The target is bacterial holo-[acyl-carrier-protein] synthase.

Target sequence: MTNIGIDLVKISRIQHAVERWGDRFLKRVFSSQEIDYCYQKKGRAIYASLAARFAAKEAFIKAVSEHVQEPVSWKDCEIGILEGGKPTLLVSECFRKQLFDANLQVSLSHDGDYAIALVFLNIQSHK

Starting antibody Fv, with VH and VL each numbered sequentially: VH: QVQLQQPGAELVKPGASVKLSCKASGYTFTEYIMHWVKQRPGHGLEWIGEIVPLLDLPNYNEKIQKKATLTADKSSSTAFMQLSSLTSEDSAVYYCARSENLEYPEVWGAGTTVTVSS VL: DILLTQSPAILSVSPGERVSFSCRASQSVSNYLHWYQQRTNGSPRLLIKYASESVSGIPSRFSGSGSGTDFTLSINSVESEDIANYYCQQGYSVQLTFGSGTKLEIK

Structure prediction before any mutation:
């Protein structure tokens, strides 16, 4: 079984949320590891990185919602960084098990005022 | 000037769903957060959750059984809460409340009294 | 999550007396503790924010103090219009919680 989630986010909207609500907003959506990674960047790149991760969490929710019993929270997935800077999806154990340890992959991009994320879900049948 | 308009009452049958509205006026809807709070007769206040309309981003109380789905319509400046699978324990007044930040509600609606009766 | 315990459940005082409401948090909430008044058949009204900060339009007889786990709301001279339930609320956690409430009665 294969499914795809995609989401497109205005970087300026994320920047506005951060400027308006600060740490309280950030901690509702992002892990401390995600926040630390993004804030090592400079200027506009901070908000592009946050927006891409927000889009990735939305794309994840869209990809898995039909295949899980519980509502998915923003913090049920986290975008991690592999050696060499490649993004990866880290998923809570509860949902990883419900998805039969499915293969989950993420790709992020941004250009101009937009960030986009795609999440690929491949559920293996275990019979 | 700032107003949150809620319908006064909703009568629903057990097992049904209801969608409660909270129409905001007198401020820029996307610059604030909307909270929802439940109060059963003779009981205190129970936080259900919040929504950030700018990003359509809800956050729910993790300690209670999820009955609510929070949405916002930016074009009509209206927040919605849909309650599902209603039982008599869901009979309560439901308030919407606006906050400038994510820490405390500051402006409250008059509340909608939901009565679940067989 | 963070439990807020208010005591006593009912306070009975005479007009003009000073009254204090207690709120205790199960863990530190720093100063992210807020107070509300709810009159019979009314909506909650914010009285004090951030433990001790005044709110525009609230009578000066209301004041708040405390930090960490122990918080107090005070009315320095109770008036008949102050008959209500009083709730504390913490915003330290992303999971907001309200206290159990204290009812104020006037004799």
């Amino acid at each position: 079984m294969t499914n795809i989630g995609i989401d497109l986010v205005k970087i300026s909207r994320i920047q506005h949320a951060v400027e308006r609500w600060g740490d309280r907003f950030l901690k509702r959506v992002f892990s401390s590891q995600e926040i630390d990674y993004c804030y090592q960047k400079k200027g506009r790149a901070i908000y592009a990185s946050l927006a891409a991760r927000f889009a990735a969490k939305e794309a994840f929710i869209k990809a898995v919602s039909e295949h899980v019993q519980e509502p998915v929270s923003w913090k049920d997935c986290e975008i991690g960084i592999l050696e060499g800077g490649k993004p990866t999806l880290l998923v809570s154990e509860c949902f990883r098990k419900q998805l039969f340890d499915a293969n989950l992959q993420v790709s992020l991009s941004h250009d101009g005022d937009y960030a986009i994320a795609l999440v690929f879900l491949n559920i293996q049948s275990h019979k | 000037q700032v107003q949150l308009q809620q319908p006064g009452a909703e009568l629903v049958k057990p097992g049904a769903s209801v969608k409660l509205s909270c129409k905001a006026s007198g401020y820029t809807f996307t610059e604030y957060i909307m909270h929802w709070v439940k109060q059963r007769p003779g009981h205190g206040l129970e936080w259900i959750g919040e929504i950030v309309p700018l990003l359509d981003l809800p956050n729910y109380n993790e300690k209670i059984q999820k009955k609510a789905t929070l949405t916002a319509d930016k074009s009509s400046s209206t927040a919605f809460m849909q309650l599902s699978s209603l039982t008599s324990e869901d009979s309560a007044v439901y308030y919407c409340a606006r906050s400038e930040n994510l820490e405390y509600p500051e402006v409250w609606g008059a509340g909608t009294t939901v009565t679940v009766s067989s | 999550d963070i439990l807020l315990t208010q005591s006593p459940a009912i306070l009975s005082v005479s007009p003009g007396e000073r009254v204090s409401f207690s709120c205790r948090a199960s863990q530190s909430v720093s100063n992210y503790l807020h107070w509300y008044q709810q009159r019979t058949n009314g909506s909650p009204r914010l009285l004090i924010k951030y433990a001790s900060e005044s709110v525009s339009g609230i009578p000066s007889r209301f004041s708040g103090s405390g930090s960490g786990t122990d918080f107090t709301l005070s009315i320095n001279s109770v008036e008949s219009e102050d008959i209500a339930n009083y709730y504390c609320q913490q915003g330290y956690s992303v999971q907001l919680t309200f206290g159990s409430g204290t009812k104020l009665e006037i004799k």

All the structures and binding outcomes here come from computation, and none has been measured.

Does VH V52W reduce how well the binder holds onto the target? Yes, the predicted hold is weaker than the starting design's. In CDR-H2, valine rests against the target's W21, and tryptophan reaches further, to F25 and R28 as well. But VH L102 loses touch with F25, and VL S93 loses a backbone hydrogen bond to R24. The big ring probably crowds a space its neighbours already use, so the starting design remains the incumbent.

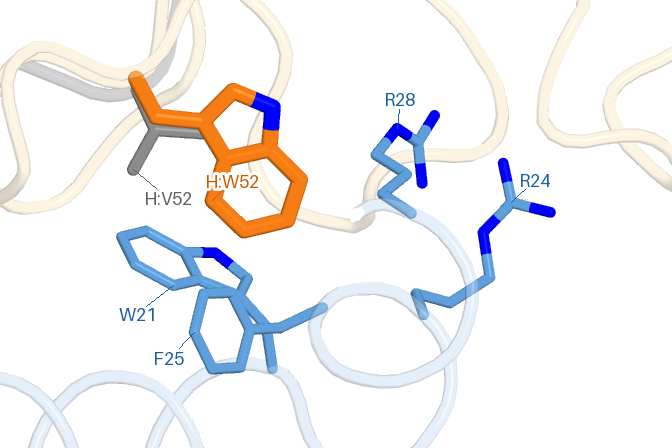
VH V52W beside target W21, R24, F25 and R28, with the old side chain in gray, the new one in orange and the target's residues in blue. These views use one predicted model apiece and draw its polar contacts as dashes; only those that persist from model to model count as bonds in the text.

Does VH P58V/L102E make this a weaker binder? Yes, it is predicted to be weaker, and the pair is dropped. In CDR-H2, proline 58 only grazes target W74, whereas valine makes a backbone hydrogen bond to it. In CDR-H3, leucine 102 lies against target W21, R24, F25 and R28, with a backbone hydrogen bond to R28. Glutamate forms salt bridges with the arginines but gives up that bond and the aromatic contacts. The trade may be a poor one, though this design can't separate the two mutations.

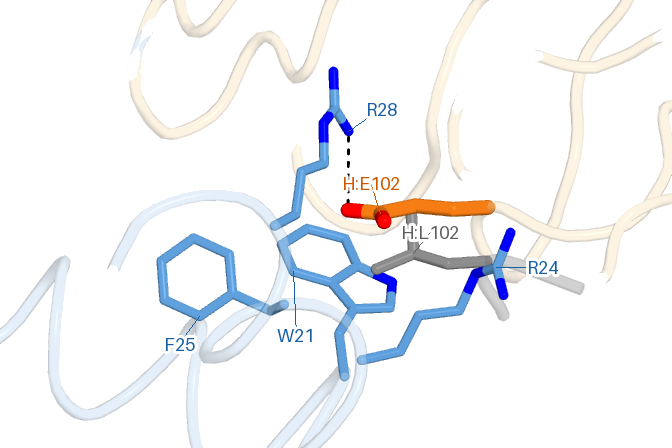
VH L102E with target W21, R24, F25 and R28.

What's the binding outcome of VH P58S? The model shows no meaningful shift, so the incumbent stays. Unlike proline, serine has a backbone NH to donate, and a backbone hydrogen bond to target W74 appears where there was only a glancing touch. That bond alone seems to be worth little.

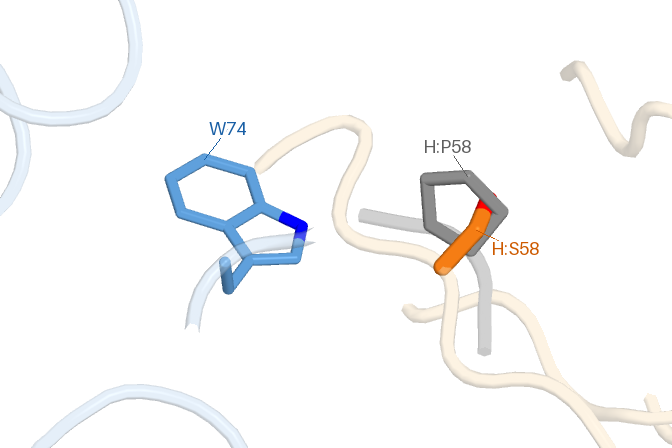
VH P58S next to target W74.

Does VH L55Q loosen the binder's grip? Yes, the predicted grip is far weaker, and the mutation is discarded. This CDR-H2 leucine nestles among target R13, I14, F25 and F54, a largely greasy patch. With glutamine, the model can't place the binder reliably, so there are no new contacts to read. A likely explanation is that a polar amide is costly to bury among these side chains.

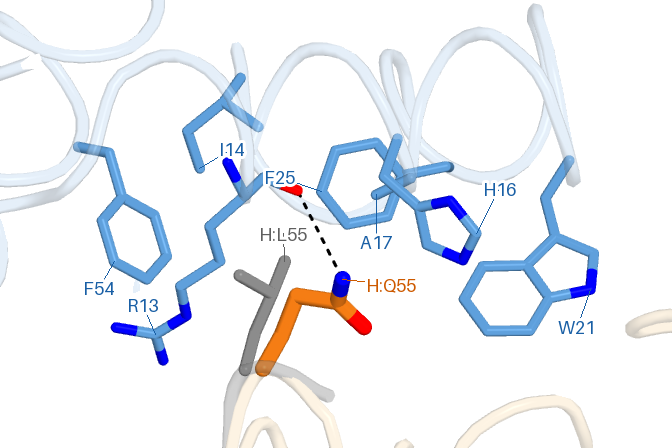
VH L55Q with target R13, I14, H16, A17, W21, F25 and F54.

Does VL V94W weaken binding? No, computed binding is about the same, and valine stays. From CDR-L3, valine leans on target R28, and tryptophan covers K27 too. Meanwhile, VH L57 comes away from F25 and V29, and VH L102 from W21. As with the tryptophan at VH 52, new contact comes with losses elsewhere, and here they may simply cancel.

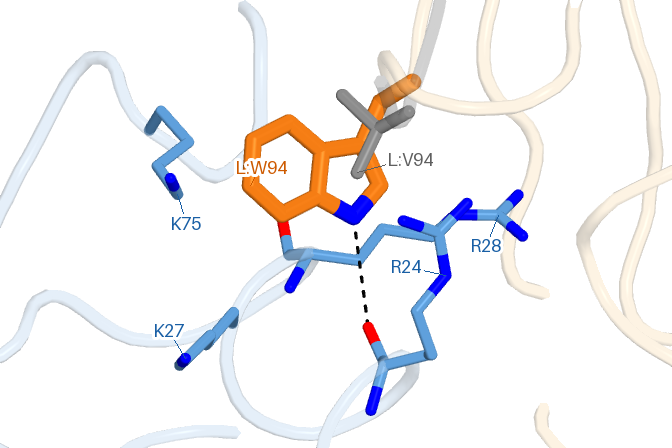
VL V94W with target R24, K27, R28 and K75.

What does VH P58I do to binding? It makes no real predicted difference and isn't kept. Isoleucine skims target W74 just as proline does, so the extra hydrophobic bulk apparently finds nothing to settle against.

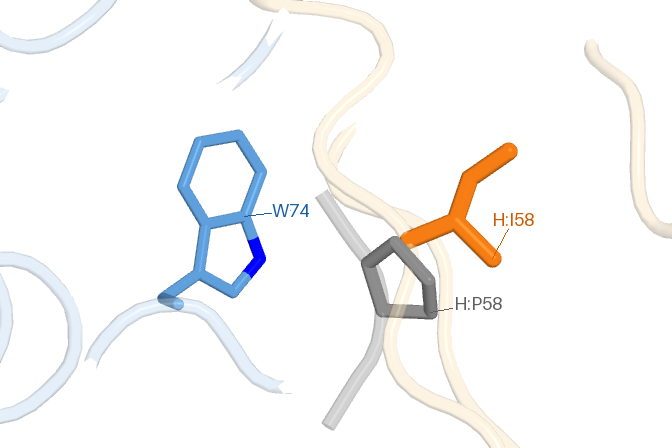
VH P58I next to target W74.

Does VH L55V reduce the hold on the target? No, the modelled hold becomes firmer, and this design is the new incumbent. Valine keeps leucine's contacts with target R13, F25 and F54 and drops the one with I14. The contacts alone don't explain the gain. Taken with the glutamine result, it suggests that the patch wants a nonpolar side chain and that a compact one fits more comfortably.

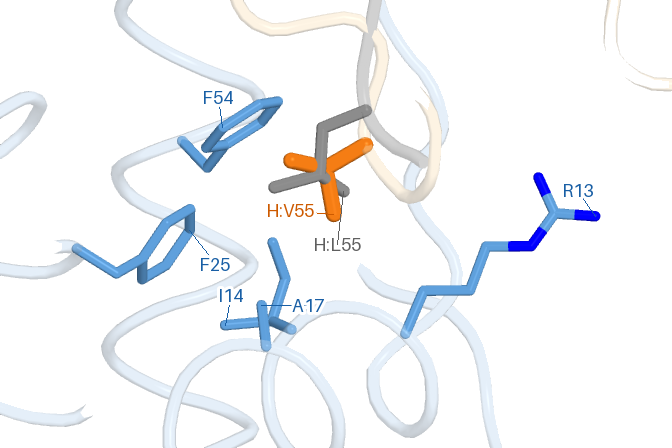
VH L55V among target R13, I14, A17, F25 and F54.

With VH V55 now in place, does VH E31I make a weaker binder? Yes, a far weaker one by prediction, and it is set aside. In the incumbent, this CDR-H1 glutamate hydrogen-bonds to target H16 and forms a salt bridge with R20. Isoleucine preserves the packing against R20 and a backbone hydrogen bond to it, but it can make neither polar side-chain interaction. Those look like the real contribution of this position.

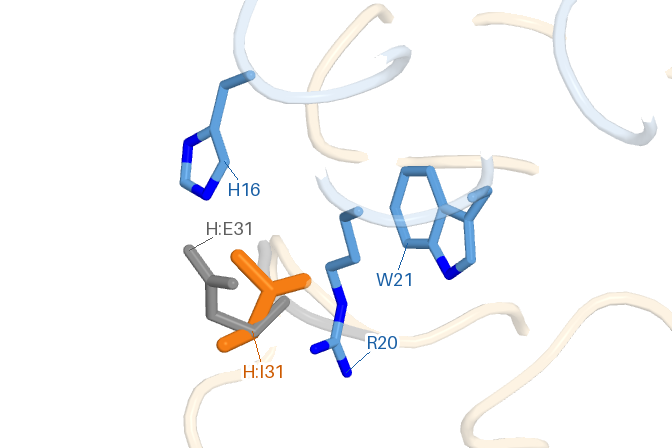
VH E31I facing target H16, R20 and W21.

What's the outcome of VH E31Q/V52T? It is a large drop in predicted binding, so neither mutation goes forward. Glutamine hydrogen-bonds to target R20 through both side chain and backbone, but the salt bridge and the bond to H16 are gone. Threonine sits against target W21 as valine does. Losing the charge at VH 31 would account for both this design and the isoleucine one, although a polar threonine beside W21 could share the blame.

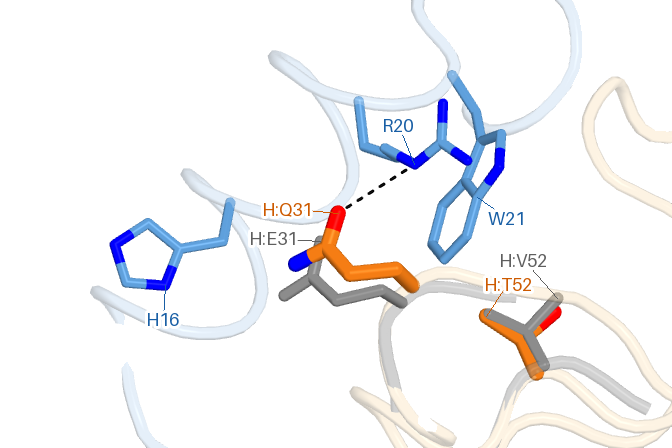
VH E31Q/V52T with target H16, R20 and W21.

Does VH L102G weaken the hold? No, the computed hold is essentially unaffected, and the incumbent stands. Glycine gives up all of leucine's packing on target W21, R24, F25 and R28, and its backbone bonds to R24 in place of R28. Around it, VH L57 picks up R28, VH E100 gains a backbone hydrogen bond to R20, and VL V94 meets R24, while VL Y92 loses its backbone bond to R24. Glycine's flexibility may let the interface resettle enough to cover the loss.

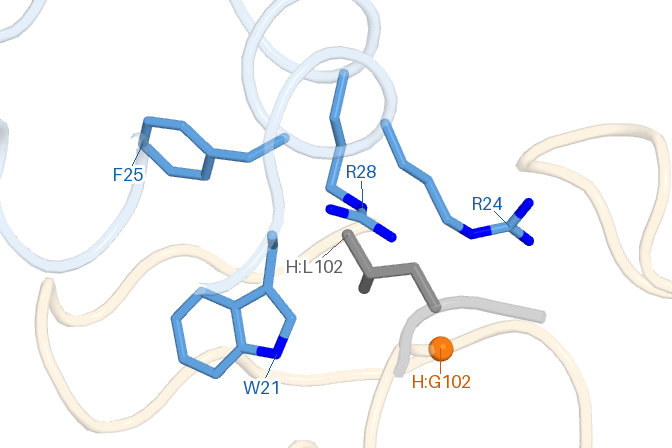
VH L102G with target W21, R24, F25 and R28.

Is the binder weaker with VH L102T? Yes, it is predicted to be, so leucine stays. Threonine touches target R24 and R28 and hydrogen-bonds to R24 through side chain and backbone, but it doesn't reach W21 or F25. It plausibly loses leucine's aromatic contacts without allowing the adjustments that glycine does.

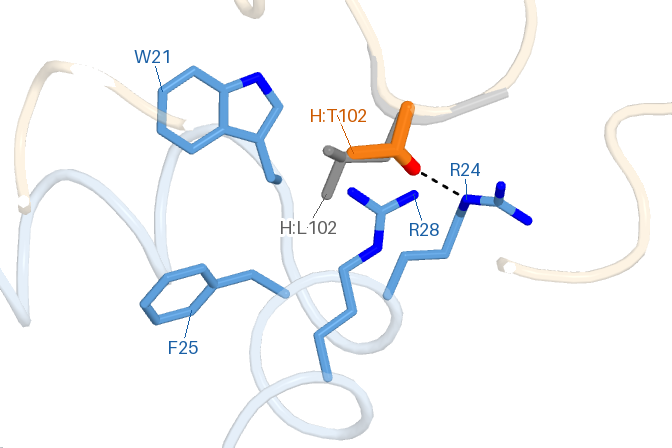
VH L102T with target W21, R24, F25 and R28.

How does VH L102P affect binding? The prediction is a reduction, and the incumbent is unchanged. Proline also keeps contact with target R24 and R28 while leaving W21 and F25, and the backbone bond to R28 goes. VH E100 gains a salt bridge with R20, but VH L54 slips off W21, and VL G91 and Y92 lose their backbone bonds to R24. A rigid ring in this loop may be hard for its surroundings to accommodate.

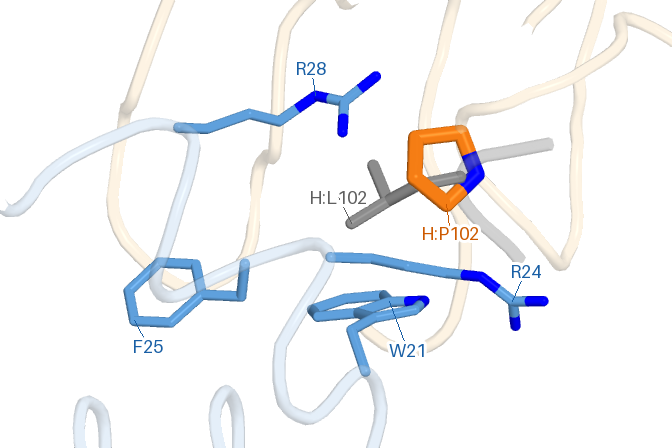
VH L102P with target W21, R24, F25 and R28.

Does VH Y32Q/L102Y reduce the binder's hold? No, the modelled hold is about level, and the pair isn't adopted. At position 32 in CDR-H1, glutamine only brushes target R20 and W21, as tyrosine does. At 102, tyrosine covers W21, R24, F25 and R28 like leucine, though without the backbone bond to R28. An aromatic ring seems to fit there, but either mutation could be masking the other's effect.

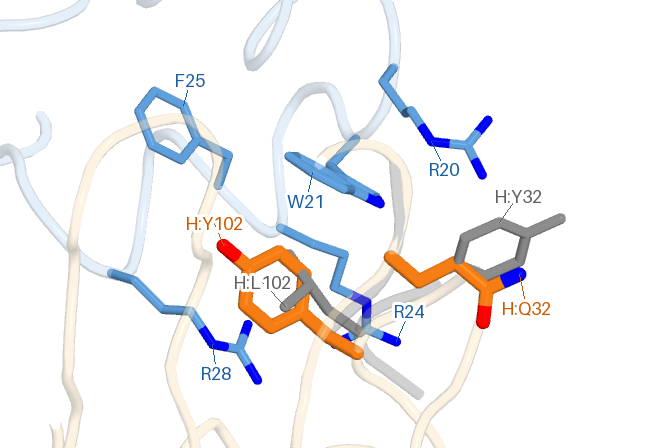
VH Y32Q/L102Y with target R20, W21, R24, F25 and R28.

Does VH Y32F/L102F make a weaker binder? No, a stronger one is predicted, and both mutations join VH V55 in the incumbent. Phenylalanine 32 remains at the fringe of target R20 and W21. Phenylalanine 102 lies against W21, R24, F25 and R28, again without leucine's backbone bond, and VH E100 gains a salt bridge with R20.

A nonpolar ring is a natural partner for aromatic side chains and the flat ends of arginines, which may help here. Still, neither mutation is tested alone, so the credit belongs to the pair. The new salt bridge is no guarantee either, since it also appears with proline at 102.

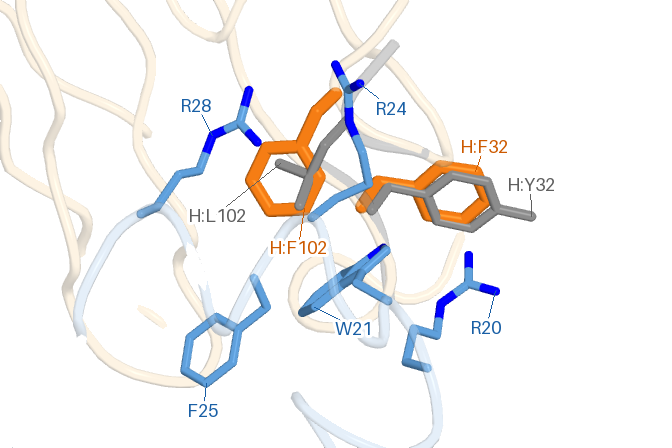
VH Y32F/L102F with target R20, W21, R24, F25 and R28.

What's the binding outcome of VH P58R? It is a predicted improvement, and arginine is carried into the incumbent. Where proline hardly meets target W74, arginine makes a backbone hydrogen bond to it and extends to a salt bridge with the target's E58. Elsewhere, VH L54 gains contact with R13 and VH V55 with I14, while VH E50 stops packing against R28. Serine makes the backbone bond without benefit in an earlier background, and isoleucine's bulk does nothing there, so the charge pair is the likeliest source of the gain.

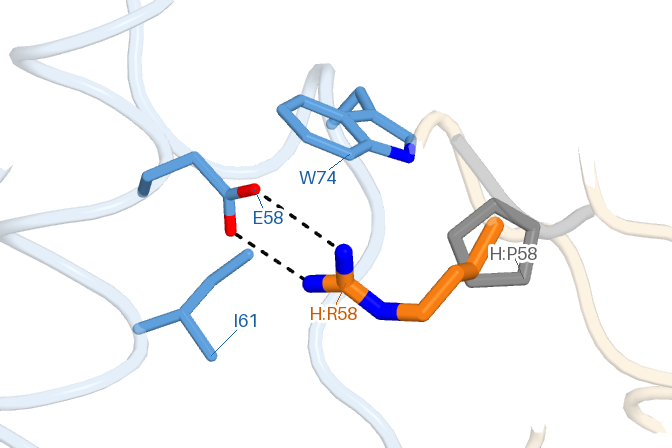
VH P58R with target E58, I61 and W74.

Does VH L57F loosen the hold on the target? No, the predicted hold barely moves, and leucine is retained. This CDR-H2 leucine sits against target F25, V29, F54 and W74. Phenylalanine keeps V29, F54 and W74 and swaps F25 for R28, which looks like an even exchange between two hydrophobic side chains.

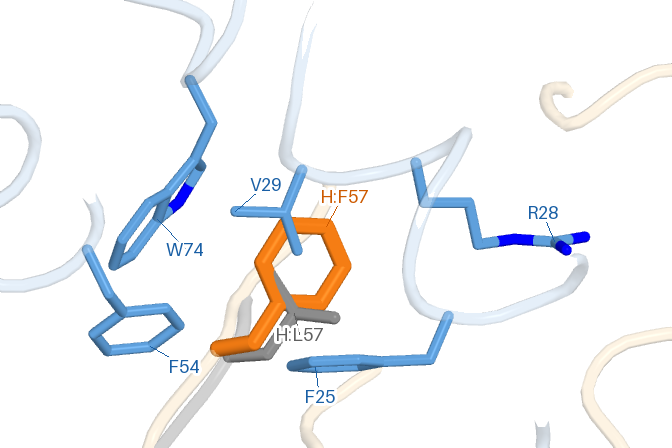
VH L57F with target F25, R28, V29, F54 and W74.

The best design overall is VH Y32F/L55V/P58R/L102F, with VL unchanged. It is predicted to bind far better than the starting design, and its interface is modelled with confidence.

Final sequence: VH: QVQLQQPGAELVKPGASVKLSCKASGYTFTEFIMHWVKQRPGHGLEWIGEIVPLVDLRNYNEKIQKKATLTADKSSSTAFMQLSSLTSEDSAVYYCARSENFEYPEVWGAGTTVTVSS VL: DILLTQSPAILSVSPGERVSFSCRASQSVSNYLHWYQQRTNGSPRLLIKYASESVSGIPSRFSGSGSGTDFTLSINSVESEDIANYYCQQGYSVQLTFGSGTKLEIK

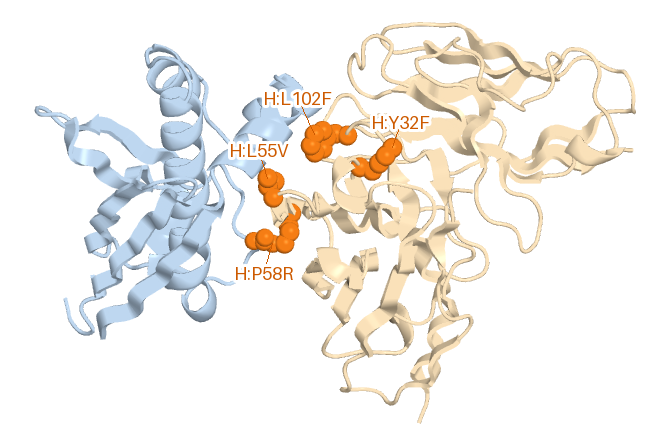
The whole final complex, with the target in pale blue, the binder in pale orange and the side chains that differ from the start as orange spheres.

So what does this target want from a binder? The predictions favor nonpolar side chains of the right size on its mostly helical hydrophobic surface. That means a compact valine at VH 55 against target I14, F25 and F54, leucine or phenylalanine at VH 57 against V29, F54 and W74, and valine at VH 52 against W21. At VH 102, facing W21, R24, F25 and R28, the best design uses phenylalanine together with VH F32, although glycine is tolerated.

The predictions also favor complementary charges around that surface, with glutamate at VH 31 for target H16 and R20, and arginine at VH 58 for target E58. VH E50, E100 and E103 pair with target R28, R20 and R24 respectively, though no mutation tests them.

The changes to avoid, by these predictions, are removing the charge at VH 31, putting a polar amide at VH 55, forcing tryptophan into VH 52, and using threonine, proline or possibly glutamate at VH 102. An added contact or hydrogen bond is not enough by itself, especially when neighbouring residues lose theirs to make room.